User: What surface does this antibody Fv cover on its target, a bacterial toxin protein? The sequences come first.
Target: MGRPCFEDVLEALAEGGFRDVLINPNYPDQKILIVMIDNYAHAVPFKETTDLFFLFTVYPSRAYQKQYGGKK
Starting binder, VH then VL: VH: QVQLVQSGAEVKKPGSSVKVSCKASGGTSGIIDAGWVRQAPGQGLEWVGSVDLLILEINYARKFQGRVTITADKSSNIAYMELTSLRFEDTAVYYCARDKLEIYSRFQLKLIFAMFVWGQGTTVTVSS VL: QSALTQPPSASGSPGQSVTISCTGTYNDIANFDYLSWYQQHAGKVPKLMIFEVSKRASGVPDRFSGSKSGNTASLTVSGLQAEDEADYYCSSYDDINKQYVFGGGTKLTVL

Here is the predicted structure of the unmutated complex.
Amino acid sequence: MGRPCFEDVLEALAEGGFRDVLINPNYPDQKILIVMIDNYAHAVPFKETTDLFFLFTVYPSRAYQKQYGGKK
Amino acid sequence: QVQLVQSGAEVKKPGSSVKVSCKASGGTSGIIDAGWVRQAPGQGLEWVGSVDLLILEINYARKFQGRVTITADKSSNIAYMELTSLRFEDTAVYYCARDKLEIYSRFQLKLIFAMFVWGQGTTVTVSS
Amino acid sequence: QSALTQPPSASGSPGQSVTISCTGTYNDIANFDYLSWYQQHAGKVPKLMIFEVSKRASGVPDRFSGSKSGNTASLTVSGLQAEDEADYYCSSYDDINKQYVFGGGTKLTVL
Repeated sequence: MGRPCFEDVLEALAEGGFRDVLINPNYPDQKILIVMIDNYAHAVPFKETTDLFFLFTVYPSRAYQKQYGGKK
Repeated sequence: QVQLVQSGAEVKKPGSSVKVSCKASGGTSGIIDAGWVRQAPGQGLEWVGSVDLLILEINYARKFQGRVTITADKSSNIAYMELTSLRFEDTAVYYCARDKLEIYSRFQLKLIFAMFVWGQGTTVTVSS
Repeated sequence: QSALTQPPSASGSPGQSVTISCTGTYNDIANFDYLSWYQQHAGKVPKLMIFEVSKRASGVPDRFSGSKSGNTASLTVSGLQAEDEADYYCSSYDDINKQYVFGGGTKLTVL
């Protein structure tokens, strides 16, 4: 597993890796997708239009792992 | 190849409630539920409502507002549709169906507004 | 409410072409590419045939084609075959009201 990429995000979603979507209170037009990649929580900040989702980055997060990492 | 498997047929009395489940299994491409569609005997397809966990939206067709609740279990890939205060006219086959989320570019995903995958249908019969 | 209007029936002989129309109500078809077509044989689950107005779903023969003009979408079935006898539904996403909408359906008969 090199650096996570957006294909990894889509694969994780397909494999039951979805955990949550959060509104970002500091950037109200953004949301944060929480997804498990290689059994570790990753955050994917994004914004959307009607049919397009603009992903800013994908990064592992210790805070989200603590919050979501024991769950299926 | 994703498959949607729904709960079994139900016979209900007027005024009661029904809850239909829809489980996604097999690898899935794109995780966005398009929602629930029903078809009364001899009638056309009618959208009931949907939940979309990625955009944090729940929408119901006006006809069902106040009687339907659609939920999803984020961790198990199971969606539910509950319809209350059942009437004879609610007799129908209820389908779950999903749209598709695709890679559009290196940094963009695109939601395709079409129902690519359908469950087998759940027959709900309302009779006294 | 946004609505999609289809003729209740259509017919053609084997080998001919038939076009089924689907007309929207608020420039919803004209302004957006969210229009799809579904085939449903009697007693069967609906099957996606066309999405984004003109794109064929996987495994759908190229004798099925979609287009639009103004606020009317069209499904054209060329080289009609007996197995094309089915109900056909158009559907669109109404971005203003955040709802999917289905047309009333068209029963295609192969004579």

Reply: It covers a largely greasy face. Target Phe6, Leu10 and Ala14 line a helix, Phe18 sits in the loop after it, and Val21, Ile23, Lys31, Leu33 and the run Leu52 to Leu55 lie on neighbouring strands. Target Thr50 and Asp51 form a more polar edge. Most of the contact comes from VH, chiefly its second and third CDR loops. Residues are numbered straight along each chain. Every structure and every verdict on binding here is computed, not measured.

User: The first candidate makes two swaps in the third VH loop, Arg106Pro and Gln108Ile. VH Arg106 only grazes target Phe6, while VH Gln108 lies against target Phe54. Is the pair an upgrade over the working design for binding?

Reply: Yes, it's a predicted upgrade, and both swaps are carried forward. VH Ile108 now touches target Leu52 as well as Phe54, and VH Pro106 makes light contact with target Phe6 and Leu10. Exchanging charged and polar side chains for greasy ones probably suits this surface, though the pair doesn't show which swap matters more.

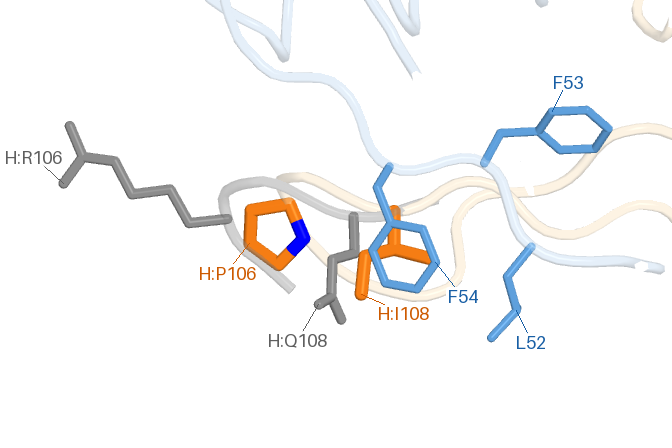
VH Arg106Pro and Gln108Ile near target Leu52, Phe53 and Phe54, with old side chains gray, new ones orange and the target blue. In every panel, a dashed line is a polar contact in that particular model; the discussion ignores those that don't recur across predictions.

User: VH Tyr104, in the same loop, rests on target Leu52. I need a binder at least as good as the working design. Does Tyr104Phe clear that bar?

Reply: Yes, it is predicted to match it, no more, so the working design keeps VH Tyr104. Phe104 rests on target Leu52 just as the tyrosine did. The ring probably does the work here, with little riding on the hydroxyl.

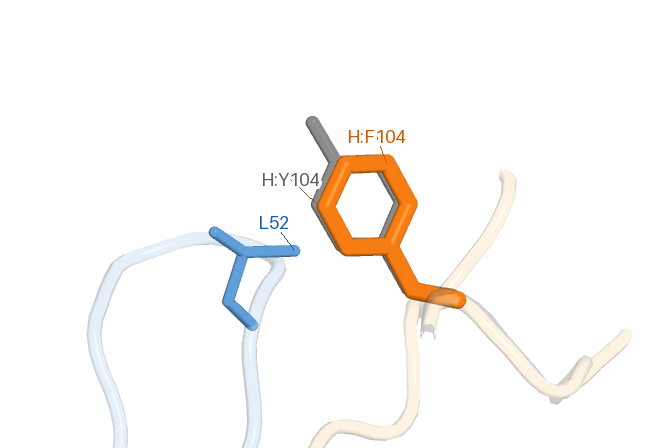
VH Tyr104Phe beside target Leu52.

User: Next is a triple: VH Ile55Leu, VH Leu111Tyr and VL Asp33Lys. VH Ile55 sits on target Phe53. VH Leu111 also touches Phe53 and pairs backbone to backbone with target Asp51. VL Asp33 has no lasting contact. Quick sanity check: gain, loss or wash?

Reply: A predicted gain, and all three swaps join the working design. VH Leu55 stays on target Phe53. VH Tyr111 keeps the backbone pairing and lays its side chain on target Asp51 too. VL Lys33 comes near Asp51, and VL Tyr34 now hydrogen-bonds to it, while VL Asp95 loses its hydrogen bond to target Thr50. Replacing a negative charge with a positive one near an aspartate is a plausible help, but the three can't be separated.

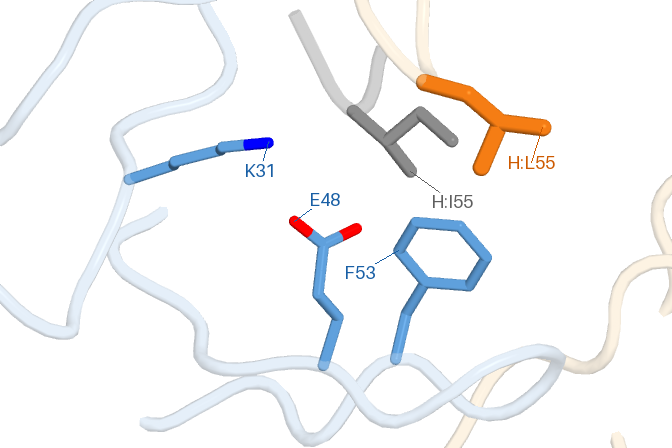
VH Ile55Leu near target Lys31, Glu48 and Phe53.

User: Say whether VH Leu53Thr with VH Leu101Val raises predicted binding. VH Leu53 covers target Phe18, and VH Leu101 covers target Phe53.

Reply: It doesn't; it is predicted to lower it by a wide margin, and the working design stands. VH Thr53 still reaches target Phe18, but VH Val101 loses Phe53 and only skims target Leu10. VH Phe107 also comes away from target Phe6. Both new side chains are smaller, which likely leaves the greasy surface less well filled; which one costs more is unclear.

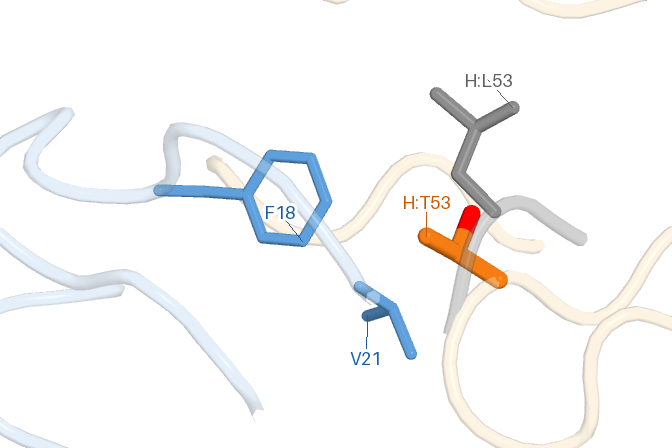
VH Leu53Thr near target Phe18 and Val21.

User: VH Thr28, in the first loop, lightly touches target Ala14, Glu15 and Gly16. Summarise the predicted binding consequence of Thr28Lys.

Reply: Unaltered binding, as far as the prediction can tell, so VH Thr28 stays. Lys28 settles against target Ala14. No salt bridge with target Glu15 appears, which may be why the added charge brings no benefit.

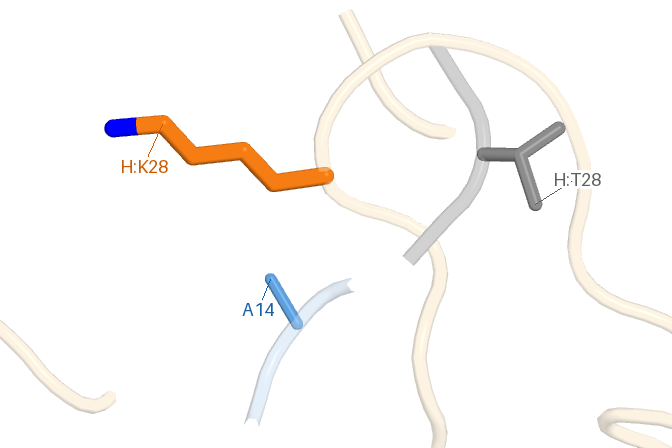
VH Thr28Lys near target Ala14, with the old binder laid onto the new pose.

User: VH Phe113 lies on target Thr50 and Asp51. Predict the consequence of Phe113Asn for target engagement.

Reply: Probably weaker engagement, and the swap is dropped. VH Asn113 just skims target Asp51, and neighbouring VH Tyr111 loses both its backbone pairing and its side-chain contact there. VH Leu54 and Leu55 pick up new contacts, without making up the difference. The likely cause is the loss of a large aromatic side chain.

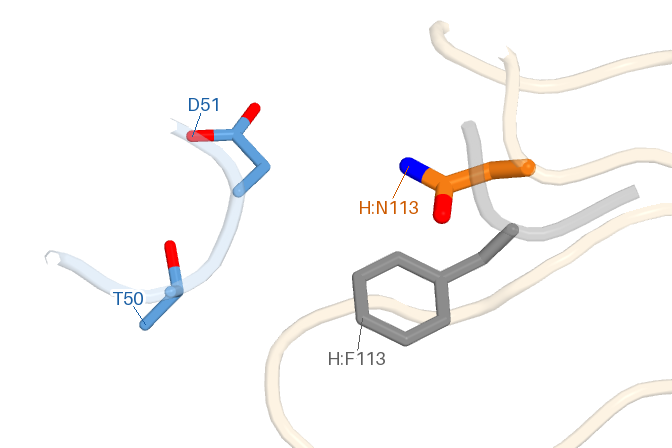
VH Phe113Asn near target Thr50 and Asp51.

User: Another triple, all in VH: Leu53Val, Phe107Leu and Tyr111Leu. Leu53 covers target Phe18. Phe107 sits on target Phe6 and pairs through its backbone with target Leu55. Tyr111 pairs with target Asp51 and touches Asp51 and Phe53. Is this an upgrade for binding?

Reply: No, it's a predicted downgrade, and none of the three is kept. VH Val53 and Leu107 hold the same contacts as before, and VH Leu111 retains the backbone pairing. What goes is the side-chain contact with target Asp51 and Phe53. Losing the tyrosine ring may explain the drop, but the other two swaps could share the blame.

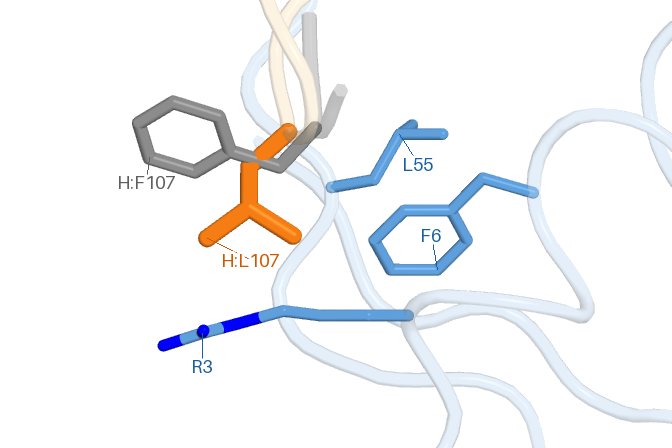
VH Phe107Leu near target Arg3, Phe6 and Leu55.

User: Now VH Tyr111Pro alone, at that same residue touching target Asp51 and Phe53. Does it clear the bar of the working design?

Reply: No, it is predicted to fall far short, so VH Tyr111 remains. Pro111 still touches target Phe53, but the backbone pairing with target Asp51 is gone, and VH Phe113 loses target Thr50. A new salt bridge from VL Lys33 to Asp51 doesn't compensate. Proline is generally a poor fit where a loop's backbone must hydrogen-bond, a likely reason here.

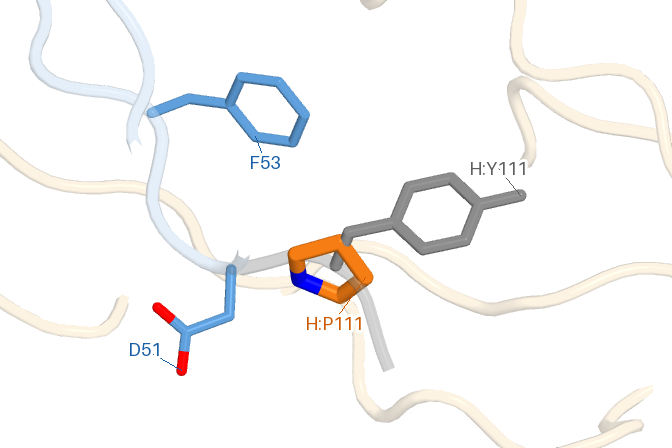
VH Tyr111Pro near target Asp51 and Phe53.

User: VH Gly30, in the first loop, has only slight contact with target Glu15 and Gly16. Quick sanity check on Gly30Asn: gain, loss or wash?

Reply: A predicted gain, and VH Asn30 enters the working design. Its side chain hydrogen-bonds to the backbone of target Glu15 and rests on target Gly16. Elsewhere, VH Leu54 reaches target Phe18 and VH Leu109 reaches target Leu13. Glycine has no side chain to offer, so a small polar one probably supplies the missing grip.

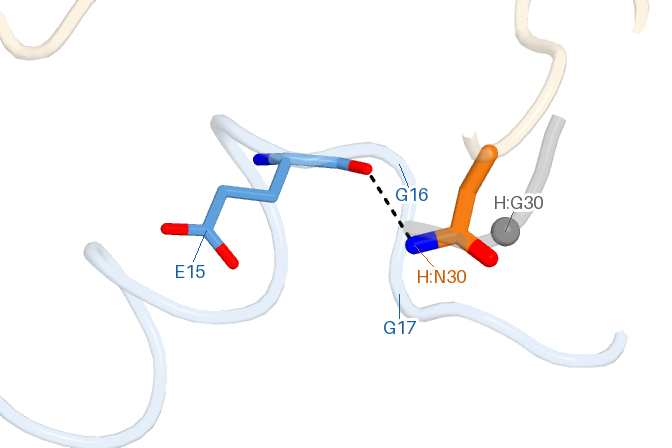
VH Gly30Asn near target Glu15, Gly16 and Gly17.

User: Say whether the VH trio Asn30Thr, Ile31Gln and Ile32Pro raises predicted binding. Asn30 has the contacts you just described, Ile31 has none that last, and Ile32 rests on target Gly16 and Phe18.

Reply: It doesn't; it is predicted to lower it, and the trio is dropped. VH Thr30 and Pro32 hold nothing steadily. VH Gln31 does gain a side-chain hydrogen bond to the backbone of target Phe18, and touches its ring or backbone nearby. That probably can't replace the lost contacts at 30 and 32, whose shares can't be told apart.

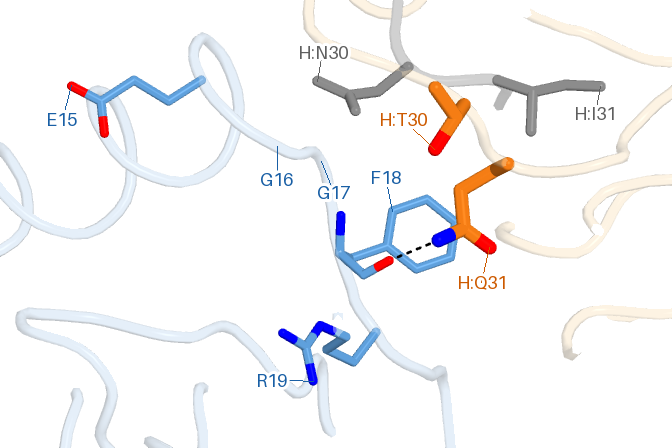
VH Asn30Thr and Ile31Gln near target Glu15, Gly16, Gly17, Phe18 and Arg19.

User: VH Thr28 now rests on target Glu15, and VH Phe113 still covers target Thr50 and Asp51. Summarise the predicted consequence of swapping both, Thr28Lys with Phe113Tyr.

Reply: Strongly reduced binding, by prediction, so neither is adopted. VH Lys28 moves to target Ala14. VH Tyr113 keeps both of its contacts and adds a side-chain hydrogen bond to the backbone of target Thr50. VH Leu109 trades target Leu13 for Leu55. These contacts don't explain so large a drop.

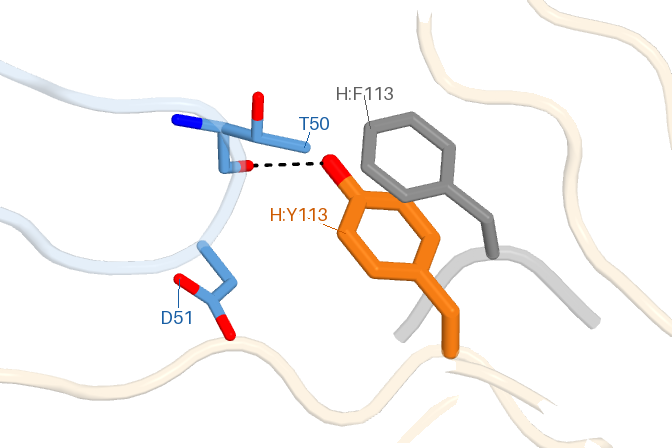
VH Phe113Tyr, from the candidate that also carries Thr28Lys, near target Thr50 and Asp51.

User: Then take VH Phe113Tyr alone, against the same contacts with target Thr50 and Asp51. Predict the consequence for target engagement.

Reply: Probably weaker engagement, though the drop is smaller than for the pair. VH Phe113 stays. Tyr113 again keeps both contacts and gains the hydrogen bond to target Thr50, so the contacts don't show why it loses. A cost for burying the extra hydroxyl is possible, but only a guess.

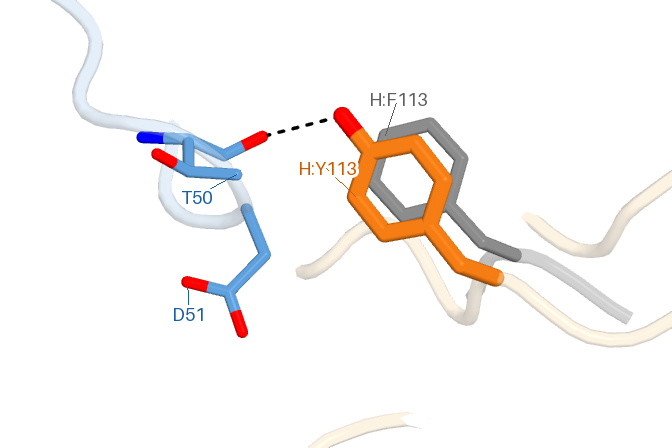
VH Phe113Tyr as a single swap near target Thr50 and Asp51.

User: VH Thr28Gln comes with VH Leu109Thr. Thr28 rests on target Glu15. Leu109 touches target Leu10, Leu13 and Phe53, and pairs with Phe53 through its backbone. Is this an upgrade?

Reply: No, it's a large predicted downgrade, and the working design is unchanged. VH Thr109 keeps the backbone pairing, but its side chain holds only target Leu10. VH Gln28 gains a backbone pairing with target Gly16, and VH Asn30 finds extra hydrogen bonds, yet contacts elsewhere are lost. A smaller, more polar residue among greasy neighbours is the likelier culprit, though the swaps came together.

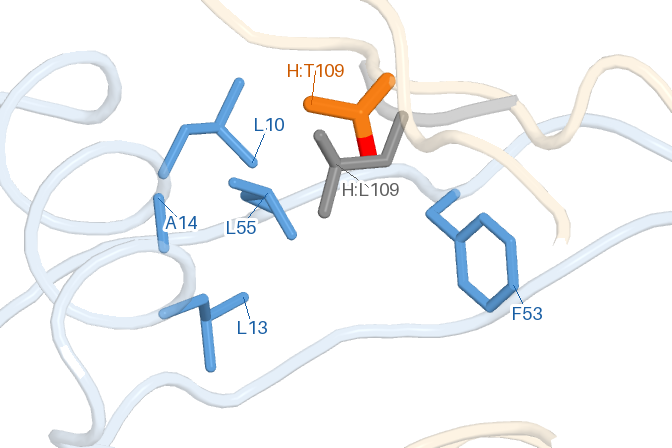
VH Leu109Thr near target Leu10, Leu13, Ala14, Phe53 and Leu55.

User: Here's a triple: VH Pro106Phe, VH Phe107Ile and VL Asp95Tyr. VH Pro106 grazes target Phe6 and Leu10, VH Phe107 sits on Phe6 and pairs with target Leu55, and VL Asp95 touches target Thr50. Does it at least match the working design?

Reply: No, it is predicted to fall well short, and all three are dropped. VH Phe106 lies on target Phe6, VH Ile107 keeps its predecessor's contacts, and VL Tyr95 still touches Thr50. VH Phe113, however, loses Thr50, and VH Lys74 leaves target Phe18 for a salt bridge with target Asp20. The contacts don't account for the size of the loss.

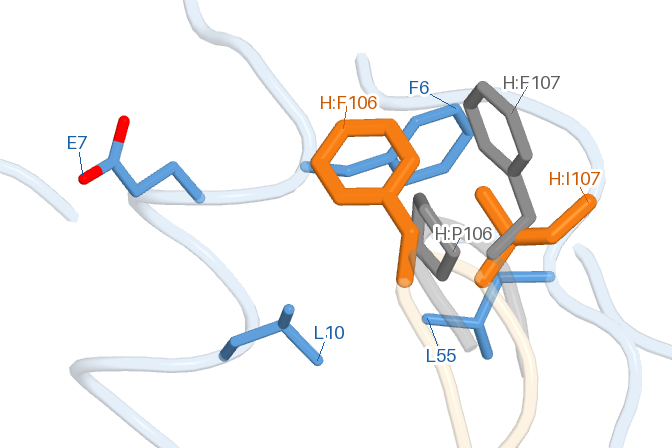
VH Pro106Phe and Phe107Ile near target Phe6, Glu7, Leu10 and Leu55.

User: Consider VH Leu53Gly with VH Phe107Met. Leu53 now touches target Phe18 and Val21 only lightly, and Phe107 is as before. Gain, loss or wash?

Reply: A large predicted loss, so both residues stay as they were. VH Gly53 touches nothing lastingly. VH Met107 keeps target Phe6 and the pairing with Leu55, and adds target Phe56. VH Leu109 lets go of target Leu13. Removing the side chain at 53 probably hurts, but the methionine can't be cleared.

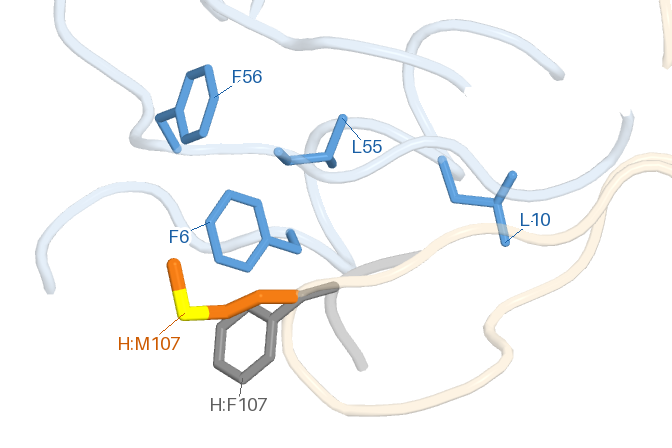
VH Phe107Met near target Phe6, Leu10, Leu55 and Phe56.

User: Say whether VH Leu55Tyr with VH Tyr104Asp raises predicted binding. Leu55 rests on target Phe53 and hydrogen-bonds through its backbone to target Lys31; Tyr104 rests on target Leu52.

Reply: It doesn't; it is predicted to lower it greatly, and neither swap is kept. VH Tyr55 shifts to target Glu48, losing both earlier contacts, and VH Asp104 finds no steady partner. VL Tyr34 also loses its hydrogen bond to target Asp51. A charged aspartate is a likely misfit beside a leucine, though the damage may come from either swap.

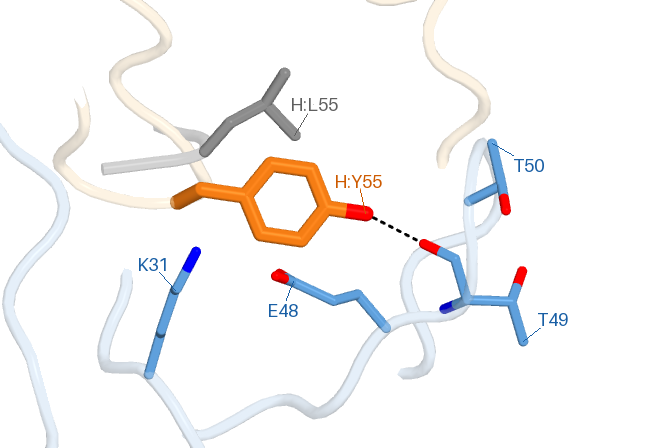
VH Leu55Tyr near target Lys31, Glu48, Thr49 and Thr50, with the old binder laid onto the new pose.

User: One more VH triple: Leu54Lys, Ile108Leu and Leu109Ala. Leu54 covers target Phe18 and Phe53, Ile108 covers target Leu52 and Phe54, and Leu109 has the contacts given earlier. Summarise the predicted consequence.

Reply: Much reduced binding, by prediction, and the working design stands. The whole pose shifts. VH Lys54 just skims target Glu48, VH Leu108 keeps Phe54 but not Leu52, and VH Ala109 touches target Phe6 while holding its backbone pairing with Phe53. A charge at 54 and a smaller side chain at 109 probably both suit this greasy patch poorly, but the swaps can't be separated.

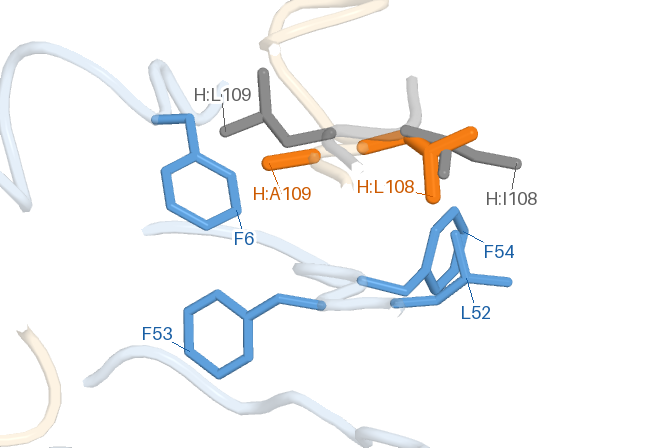
VH Ile108Leu and Leu109Ala near target Phe6, Leu52, Phe53 and Phe54, with the old binder laid onto the new pose.

User: Which design comes out best overall?

Reply: The working design as it stood after VH Gly30Asn. It carries VH Gly30Asn, Ile55Leu, Arg106Pro, Gln108Ile and Leu111Tyr, plus VL Asp33Lys, and is predicted to bind far better than the start. Whether it truly binds is unknown.
Final binder, VH then VL: VH: QVQLVQSGAEVKKPGSSVKVSCKASGGTSNIIDAGWVRQAPGQGLEWVGSVDLLLLEINYARKFQGRVTITADKSSNIAYMELTSLRFEDTAVYYCARDKLEIYSPFILKYIFAMFVWGQGTTVTVSS VL: QSALTQPPSASGSPGQSVTISCTGTYNDIANFKYLSWYQQHAGKVPKLMIFEVSKRASGVPDRFSGSKSGNTASLTVSGLQAEDEADYYCSSYDDINKQYVFGGGTKLTVL

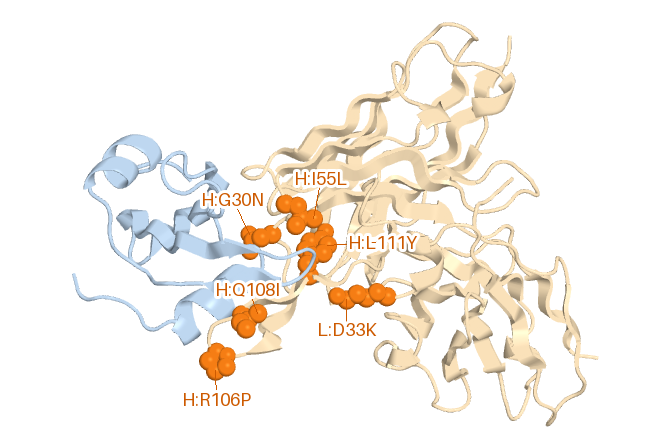
The whole final complex, target pale blue and binder pale orange, with the side chains that differ from the start as orange spheres.

User: So what does this target want from a binder?

Reply: The predictions favor a greasy VH centre with a few well-placed polar contacts at its rim. For the centre, they favor leucine at VH 53, 54, 55, 101 and 109, isoleucine at 108 and phenylalanine at 107, facing target Phe6, Leu10, Phe18 and Leu52 to Phe54. Smaller, polar or charged replacements there appear only in losing candidates, but always in company, so no single position is proven critical. VH 104 accepts tyrosine or phenylalanine; aspartate appears only in a losing pair.

The clearest lessons come from single swaps. At VH 111, tyrosine is favored and proline is strongly disfavored, consistent with a need for backbone pairing with target Asp51. At VH 113, phenylalanine beats both asparagine and tyrosine, even though tyrosine gains a hydrogen bond. At VH 30, asparagine beats glycine by gripping the backbone of target Glu15.

VH 28 matters less: lysine alone is neutral there, though that was tested before Asn30 arrived. Near target Asp51, a positive VL Lys33 is reasonable, but its own share is untested. Above all, avoid trading greasy bulk for polarity at the centre, and don't count a new hydrogen bond as a gain by itself.